Scientist: The target is the bacterial twitching motility protein PilT: MKLLLDTHAFLWWITGSEHLSEPARAAIADGANEVYFSAASGWELAIKASLGRVVLPDALEEFMSEQLATNGFDVLPIHLRHALGVRGLPDLHRDPFDRILIAQAIAEGMSLVSGDPRITQYRADVLW

The starting binder is a nanobody: EVQLVESGGGLVQAGGSLRLSCVASGIKSLDPFAAWYRQPPGNERDWVATILGDYTFYADSVKGRFTVSRDNAKNTLYLQMNSLEPEDTATYYCWDSYRDIWGQGTLVTVSS

Predicted complex (target, then binder):
């Protein structure tokens, strides 16, 4: 399977958090699956960390980049078709980062790993 | 409703210590990714410390003096501040990354 992690599924994986569901943990751990981290999630973290004049600490960025490499997670860039695909999503909620992740998952035929119940209302395949 | 409430601020002499608490309510457990920020009087908000699971990260200005920690049973984030300096005077805020929410802040004043 091709798995697309939402931002917090990634963070919960690298921290070993109990917030990550057992089905999600098992799927990410399965070496037969290809696991992707979206550039949109990187953007979300950068925006949240930089509210006001605060930027994401360099050590934290290095740590996150190291975790992507160590876990063999691929980075999924945002292509124009992903951005335009957001237009076709119903207006079920307004989080632009969730909406681009959903559009990417649909366009790339990926299962979106997310514990957010609002995402399960879309046509994307959601694993949790 | 999810809320973050900071406490433990006050007036302290230089060289003293304080322990700040941030209690999260309306959720079952504190997110593993959380942080402390501070806003000195008349200045912009600065990053102080981050906790990410068992990993901790600190601004250079507080490294070795401040310790961030978490008590999952109490759903509480802590900031232990030692060897306080007048430059540490600020309102201290906690931040939860998952919900992108801030507490109301707790004022720390360090006198010479």
């Amino acid at each position: 399977m091709k798995l697309l992690l939402d931002t917090h599924a990634f963070l919960w994986w690298i921290t070993g958090s109990e917030h990550l569901s057992e089905p999600a943990r098992a799927a990410i751990a399965d070496g037969a699956n290809e696991v992707y981290f979206s550039a949109a999630s990187g953007w979300e973290l950068a925006i949240k960390a930089s509210l006001g004049r605060v930027v994401l600490p360099d050590a934290l960025e290095e740590f996150m980049s190291e975790q992507l490499a160590t876990n063999g997670f691929d980075v999924l860039p945002i292509h124009l078709r992903h951005a335009l695909g957001v237009r076709g999503l119903p207006d079920l909620h307004r989080d632009p980062f969730d909406r681009i992740l959903i559009a990417q998952a649909i366009a790339e035929g990926m299962s979106l790993v997310s514990g957010d119940p609002r995402i399960t209302q879309y046509r994307a395949d959601v694993l949790w | 409703e999810v809320q973050l409430v900071e406490s433990g601020g006050g007036l302290v002499q230089a060289g003293g210590s304080l322990r700040l608490s941030c209690v999260a309510s309306g959720i079952k457990s504190l997110d593993p990714f959380a942080a402390w920020y501070r806003q000195p009087p008349g200045n912009e908000r600065d990053w102080v410390a981050t906790i990410l699971g068992d990993y901790t990260f600190y601004a250079d200005s507080v490294k070795g003096r401040f310790t961030v920690s978490r008590d999952n049973a109490k759903n509480t984030l802590y900031l232990q501040m030692n060897s306080l300096e007048p430059e540490d005077t600020a309102t201290y805020y906690c931040w939860d990354s998952y919900r992108d929410i801030w507490g109301q802040g707790t004022l720390v004043t360090v006198s010479s």

How does it sit?

Colleague: Every structure and outcome here is computed, with nothing measured in an assay. Numbering each chain sequentially, CDR1 lies against target L11, W12, T15 and H19, CDR2 gathers around target F63, and CDR3 reaches target H8, W12 and K48. The framework meets the target loop around V54.

Scientist: Take the binder replacements L52G/G53S, in CDR2. L52 rests on target T15 and F63, and G53 grazes T15. Does this improve or worsen binding?

Colleague: It greatly worsens predicted binding, so the starting design remains the baseline, our best so far. No reliable pose emerges. Losing leucine's bulk or glycine's backbone freedom could be responsible.

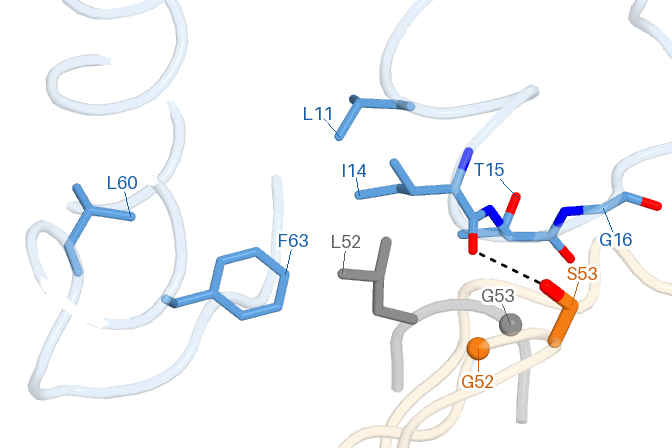
L52G/G53S near target T15 and F63, with old side chains gray, new ones orange and target residues blue. Here and below, any dashes link polar atoms that lie close in one sampled model; only those that persist from model to model count as bonds in the text.

Scientist: Binder Y55 touches target F63, and Y98 in CDR3 touches target H8 and W12. Can Y55W/Y98E out-bind the baseline?

Colleague: No, it is predicted to fall short. W55 keeps F63, but E98 holds only H8, and binder D31 loses its hydrogen bond to W12. A carboxylate probably covers that aromatic patch poorly.

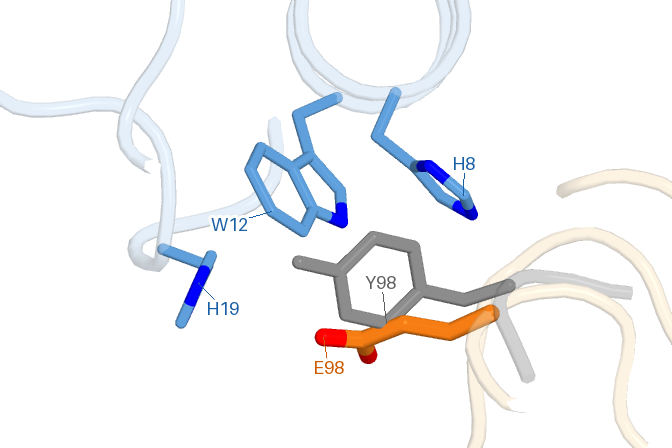
Y98E beside target H8, W12 and H19.

Scientist: In CDR1, S29 hydrogen-bonds to target H19, and D31 to target W12. Verdict on S29T/D31Y?

Colleague: Highly detrimental in the prediction, with no dependable placement. Bulkier side chains may disrupt those closely spaced bonds.

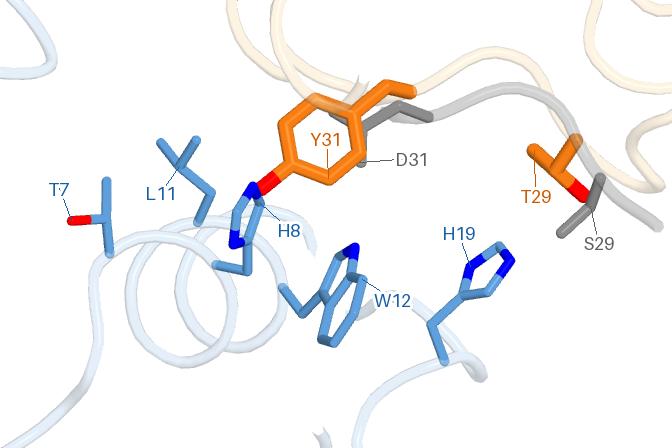
S29T/D31Y near target W12 and H19.

Scientist: A34 in CDR1 has no steady contact, and S97 in CDR3 just brushes target H8 and K48. Does A34M/S97Y strengthen or weaken the complex?

Colleague: It strengthens the modelled complex and becomes the baseline. Y97 nestles against target H8, L11, L45 and K48, apparently filling space that serine leaves open. M34 still lacks steady contact, though it could contribute indirectly.

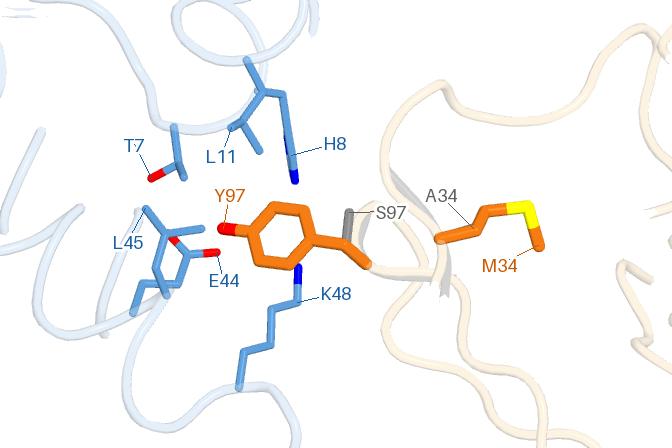
A34M/S97Y with target H8, L11, L45 and K48.

Scientist: With binder Y97 in that niche and G53 skimming target T15, would G53L/Y97M help or hurt?

Colleague: Hurt badly, by prediction, leaving no trustworthy pose. Leucine may crowd CDR2, and flexible methionine may substitute poorly for a flat ring.

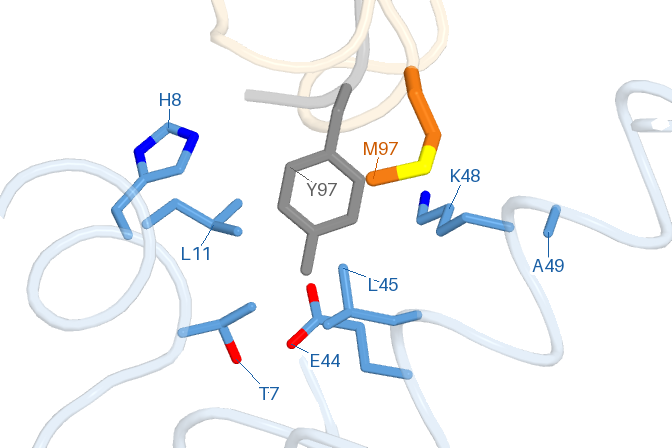
Y97M among target L11, L45 and K48.

Scientist: In CDR2, T50 hardly reaches target L60, while L52 contacts target T15 and F63. Does T50W/L52Q improve or worsen binding?

Colleague: Predicted binding is far worse, and the placement is uncertain. Tryptophan may be too large here, or glutamine too polar beside F63.

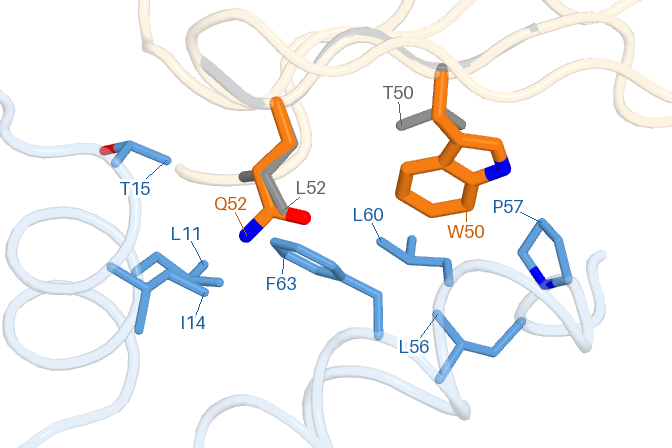
T50W/L52Q laid onto the baseline pose, near target T15, L60 and F63.

Scientist: T50K/Y97D changes that same threonine and the binder ring against target L11, L45 and K48. Can it out-bind the baseline?

Colleague: No, it is computed to fall far short, without a convincing pose. Despite the nearby K48, burying charges beside leucines is probably costly.

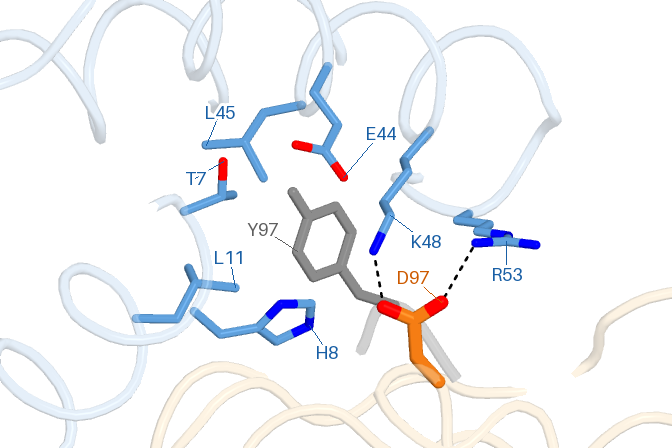
Y97D near target L11, E44, L45 and K48.

Scientist: Binder Y55 meets target F63, F57 meets target A59, L60 and F63, and Y97 occupies its niche. Verdict on Y55S/F57Y/Y97F?

Colleague: Strongly detrimental, as modelled, with no settled pose. Removing a ring from F63 is a plausible cause, but the hydroxyl added at 57 or removed at 97 could matter too.

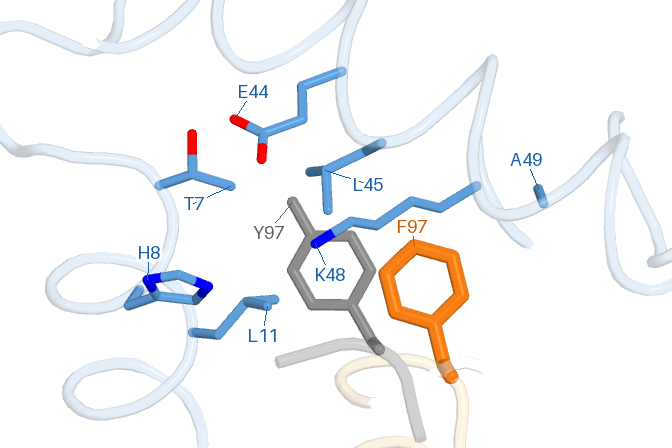
Y97F among target L11, L45 and K48.

Scientist: Binder L30 bonds through its backbone to target H19, Y55 touches target F63, and Y98 covers target H8 and W12. Does L30V/Y55L/Y98N strengthen or weaken the complex?

Colleague: It weakens the predicted complex. L55 retains F63, and N98 gains a backbone hydrogen bond to H8 but leaves W12, while V30 loses the H19 bond. The new bond apparently cannot repay those losses.

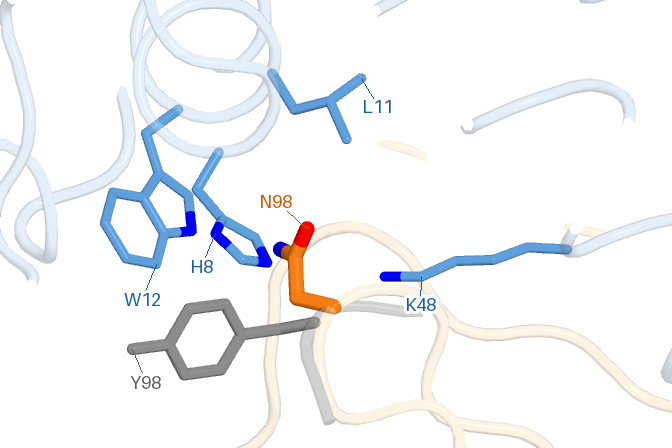
Y98N beside target H8 and W12.

Scientist: Would Y55K/Y98F, replacing those same tyrosines on target F63 and on H8 and W12, help or hurt?

Colleague: It is expected to hurt. F98 adds target L11, and K55 still touches F63, but binder D31 loses its W12 bond and binder Y97 loses H8. Lysine may also be a poorer partner for F63 than a ring.

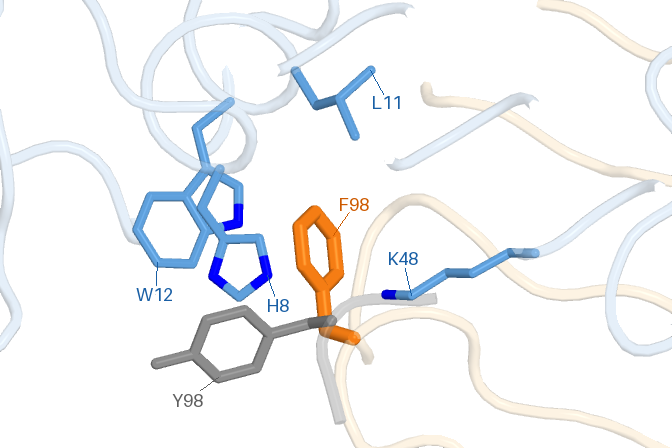
Y98F with target H8, L11 and W12.

Scientist: D31E/Y55W/Y98F changes both tyrosines again, plus the aspartate bonded to target W12. Does it improve or worsen binding?

Colleague: It improves predicted binding, and all three carry forward. E31 bonds to W12 and touches target H19, W55 spans target I14, T15 and F63, and F98 covers target H8, L11 and W12. Glutamate's reach may preserve the bond alongside F98. Both Y55W and Y98F also appear in losing variants, so their company seems to matter.

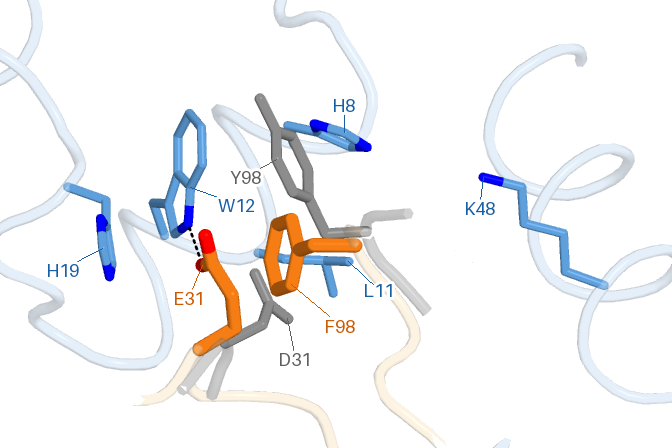
D31E and Y98F near target H8, L11, W12 and H19.

Scientist: In CDR2, D54 makes no lasting contact, and F57 lies on target A59, L60 and F63. Can D54S/F57W out-bind the baseline?

Colleague: Yes, by prediction it can, and it becomes the baseline. W57 lies against target L56 and P57 and hydrogen-bonds to the backbone of target V55. Tryptophan offers a donor that phenylalanine lacks, a likely benefit, though S54 could contribute without steady contact.

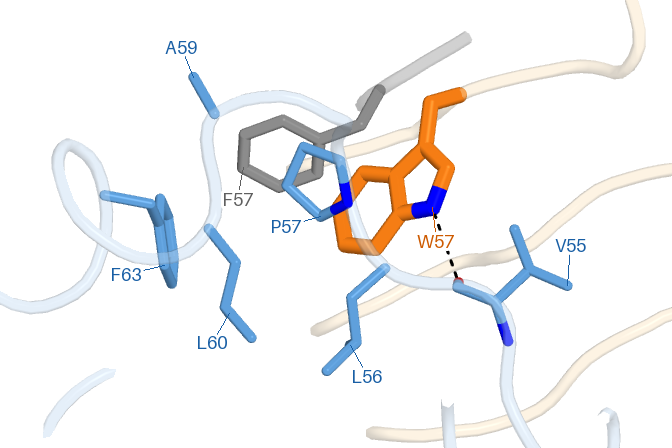
F57W beside target V55, L56 and P57.

Scientist: Binder S29 now bonds to target E18 and H19, and F33 contacts target L11, V54 and L56. Verdict on S29Q/F33V?

Colleague: Detrimental, as computed. Q29 keeps a backbone bond to H19 but loses E18, and V33 only grazes L11. Valine seems too short to bridge that hydrophobic surface.

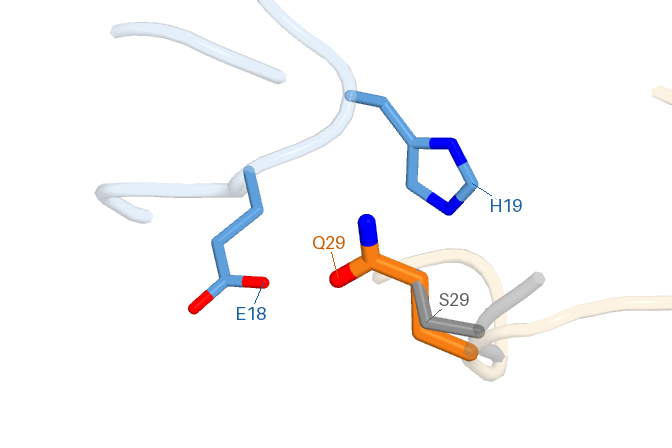
S29Q beside target E18 and H19.

Scientist: Binder P32 sits on target W12, T15 and S17, F33 spans that hydrophobic surface, and G53 brushes T15. Does P32K/F33N/G53S strengthen or weaken the complex?

Colleague: It sharply weakens the modelled complex. The pose shifts, K32 and N33 settle on T15, and binder S29 loses its bonds to target E18 and H19. A new backbone bond between K32 and T15 probably cannot replace the nonpolar fit.

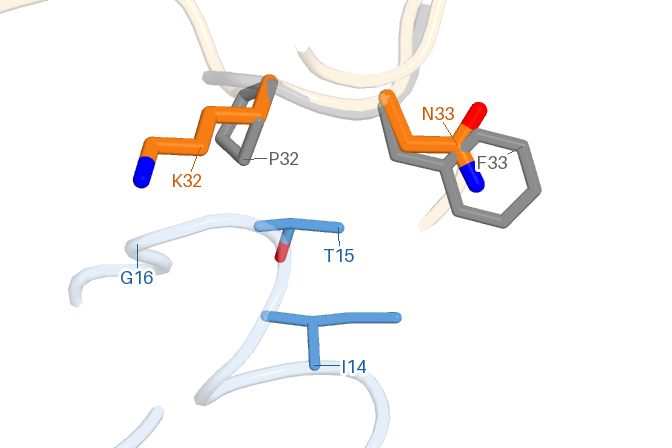
P32K and F33N near target I14, T15 and G16, with the old binder laid onto the new pose.

Scientist: Binder P32 and L52 both touch target T15, with L52 also on target F63. Would P32F/L52H help or hurt?

Colleague: Hurt greatly, the prediction says, and no clear pose remains. CDR1 may need compact, rigid proline, or histidine may be too polar for leucine's place.

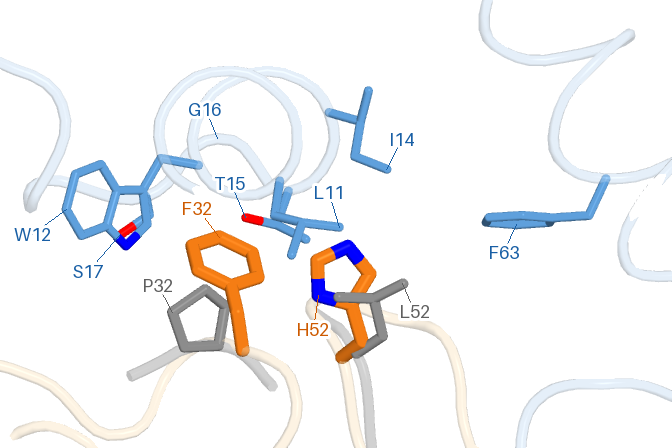
P32F/L52H laid onto the baseline pose, near target W12, T15 and F63.

Scientist: Binder W55 now touches target I14, F63 and Q67, while W57 holds the target loop at V55. Does W55R/W57F improve or worsen binding?

Colleague: It makes predicted binding much worse. R55 keeps only F63, and F57 returns to target A59, L60 and F63 without the V55 bond. Lost coverage and the lost donor probably both count.

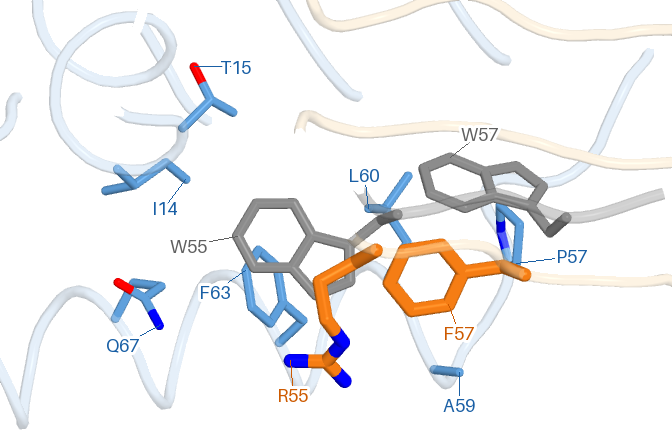
W55R/W57F with target I14, L60, F63 and Q67.

Scientist: Binder S29 bonds to target E18 and H19, and L30's backbone to H19. Can S29Q/L30I out-bind the baseline?

Colleague: No, it roughly ties in the prediction, so the baseline stays. Q29 keeps only a backbone bond to H19, which I30 scarcely reaches. The contacts don't explain the tie, but it suggests F33V is the costlier half of S29Q/F33V.

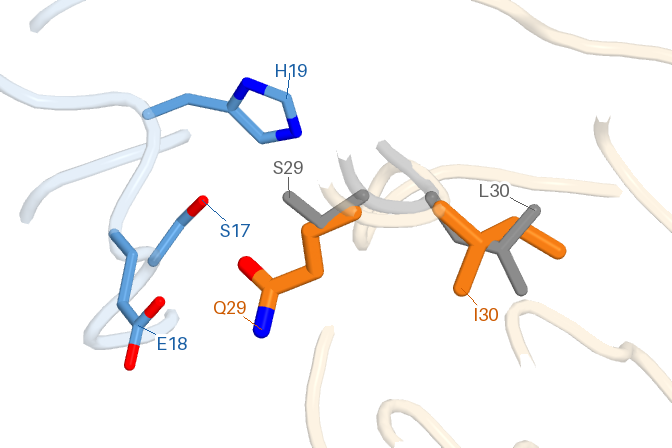
S29Q/L30I near target S17, E18 and H19.

Scientist: Binder G53 lightly touches target T15, and F98 covers target H8, L11 and W12. Verdict on G53T/F98Q?

Colleague: Severely detrimental in the model, with no credible pose. Glutamine gives up the ring, and threonine may strain or crowd CDR2.

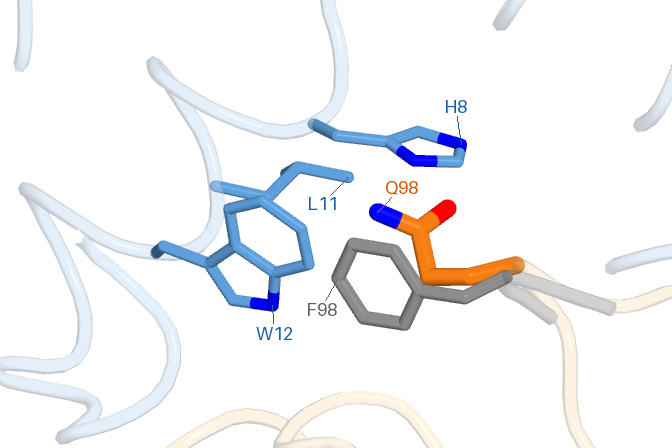
F98Q laid onto the baseline pose, beside target H8, L11 and W12.

Scientist: Binder E31 bonds to target W12, W55 spans target I14, F63 and Q67, and Y97 meets target L11, L45 and K48. Does E31D/W55Y/Y97F strengthen or weaken the complex?

Colleague: It greatly weakens the predicted complex. D31 loses the bond, Y55 keeps only F63, F97 leaves L11, and binder F98 loses W12. Each replacement is conservative, but the losses of reach seem to add up.

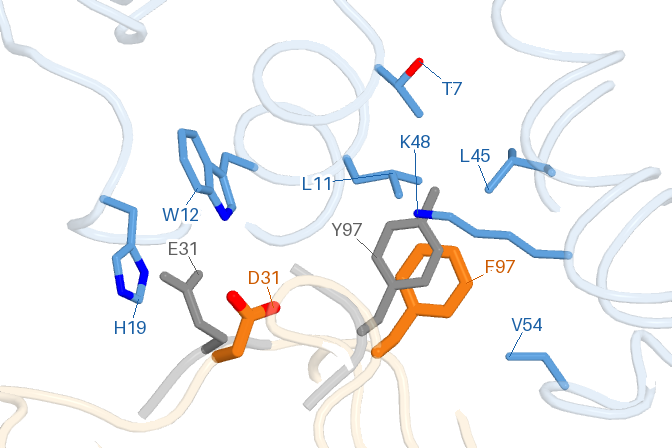
E31D and Y97F with target L11, W12, H19, L45 and K48.

Scientist: Which design comes out best overall?

Colleague: The one carrying D31E/A34M/D54S/Y55W/F57W/S97Y/Y98F, predicted to bind far better than the start, with a confidently modelled interface: EVQLVESGGGLVQAGGSLRLSCVASGIKSLEPFMAWYRQPPGNERDWVATILGSWTWYADSVKGRFTVSRDNAKNTLYLQMNSLEPEDTATYYCWDYFRDIWGQGTLVTVSS

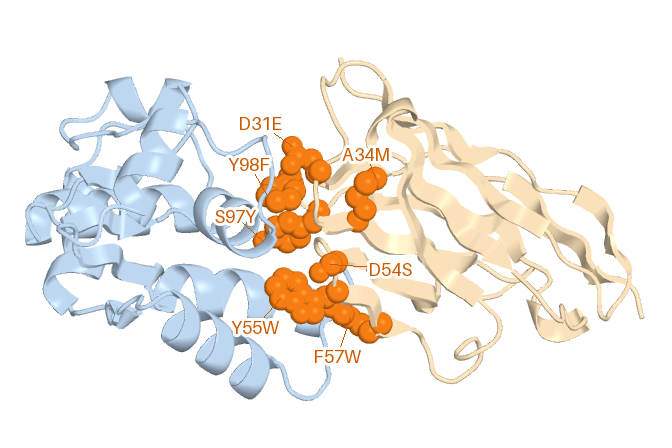
The final complex, with the target pale blue, the binder pale orange and side chains that differ from the start as orange spheres.

Scientist: So what does this target want from a binder?

Colleague: The predictions favor aromatic coverage edged with hydrogen bonds. In CDR3, that means Y97 against target L11, L45 and K48, and F98 against target H8, L11 and W12, with D100 forming a salt bridge to target R53. In CDR2, they favor nonpolar L52 and broad W55 on target F63, and W57 bonding to the target backbone at V55. In CDR1, they favor E31 reaching target W12, compact P32 beside it, and F33 bridging target L11, V54 and L56. Binder positions 29 and 30 tolerate some change.

They disfavor shrinking those rings or trading them for polar or charged side chains, and every variant replacing binder P32, T50, L52 or G53 fares far worse. Since the replacements always come in groups, each single-position preference remains an inference.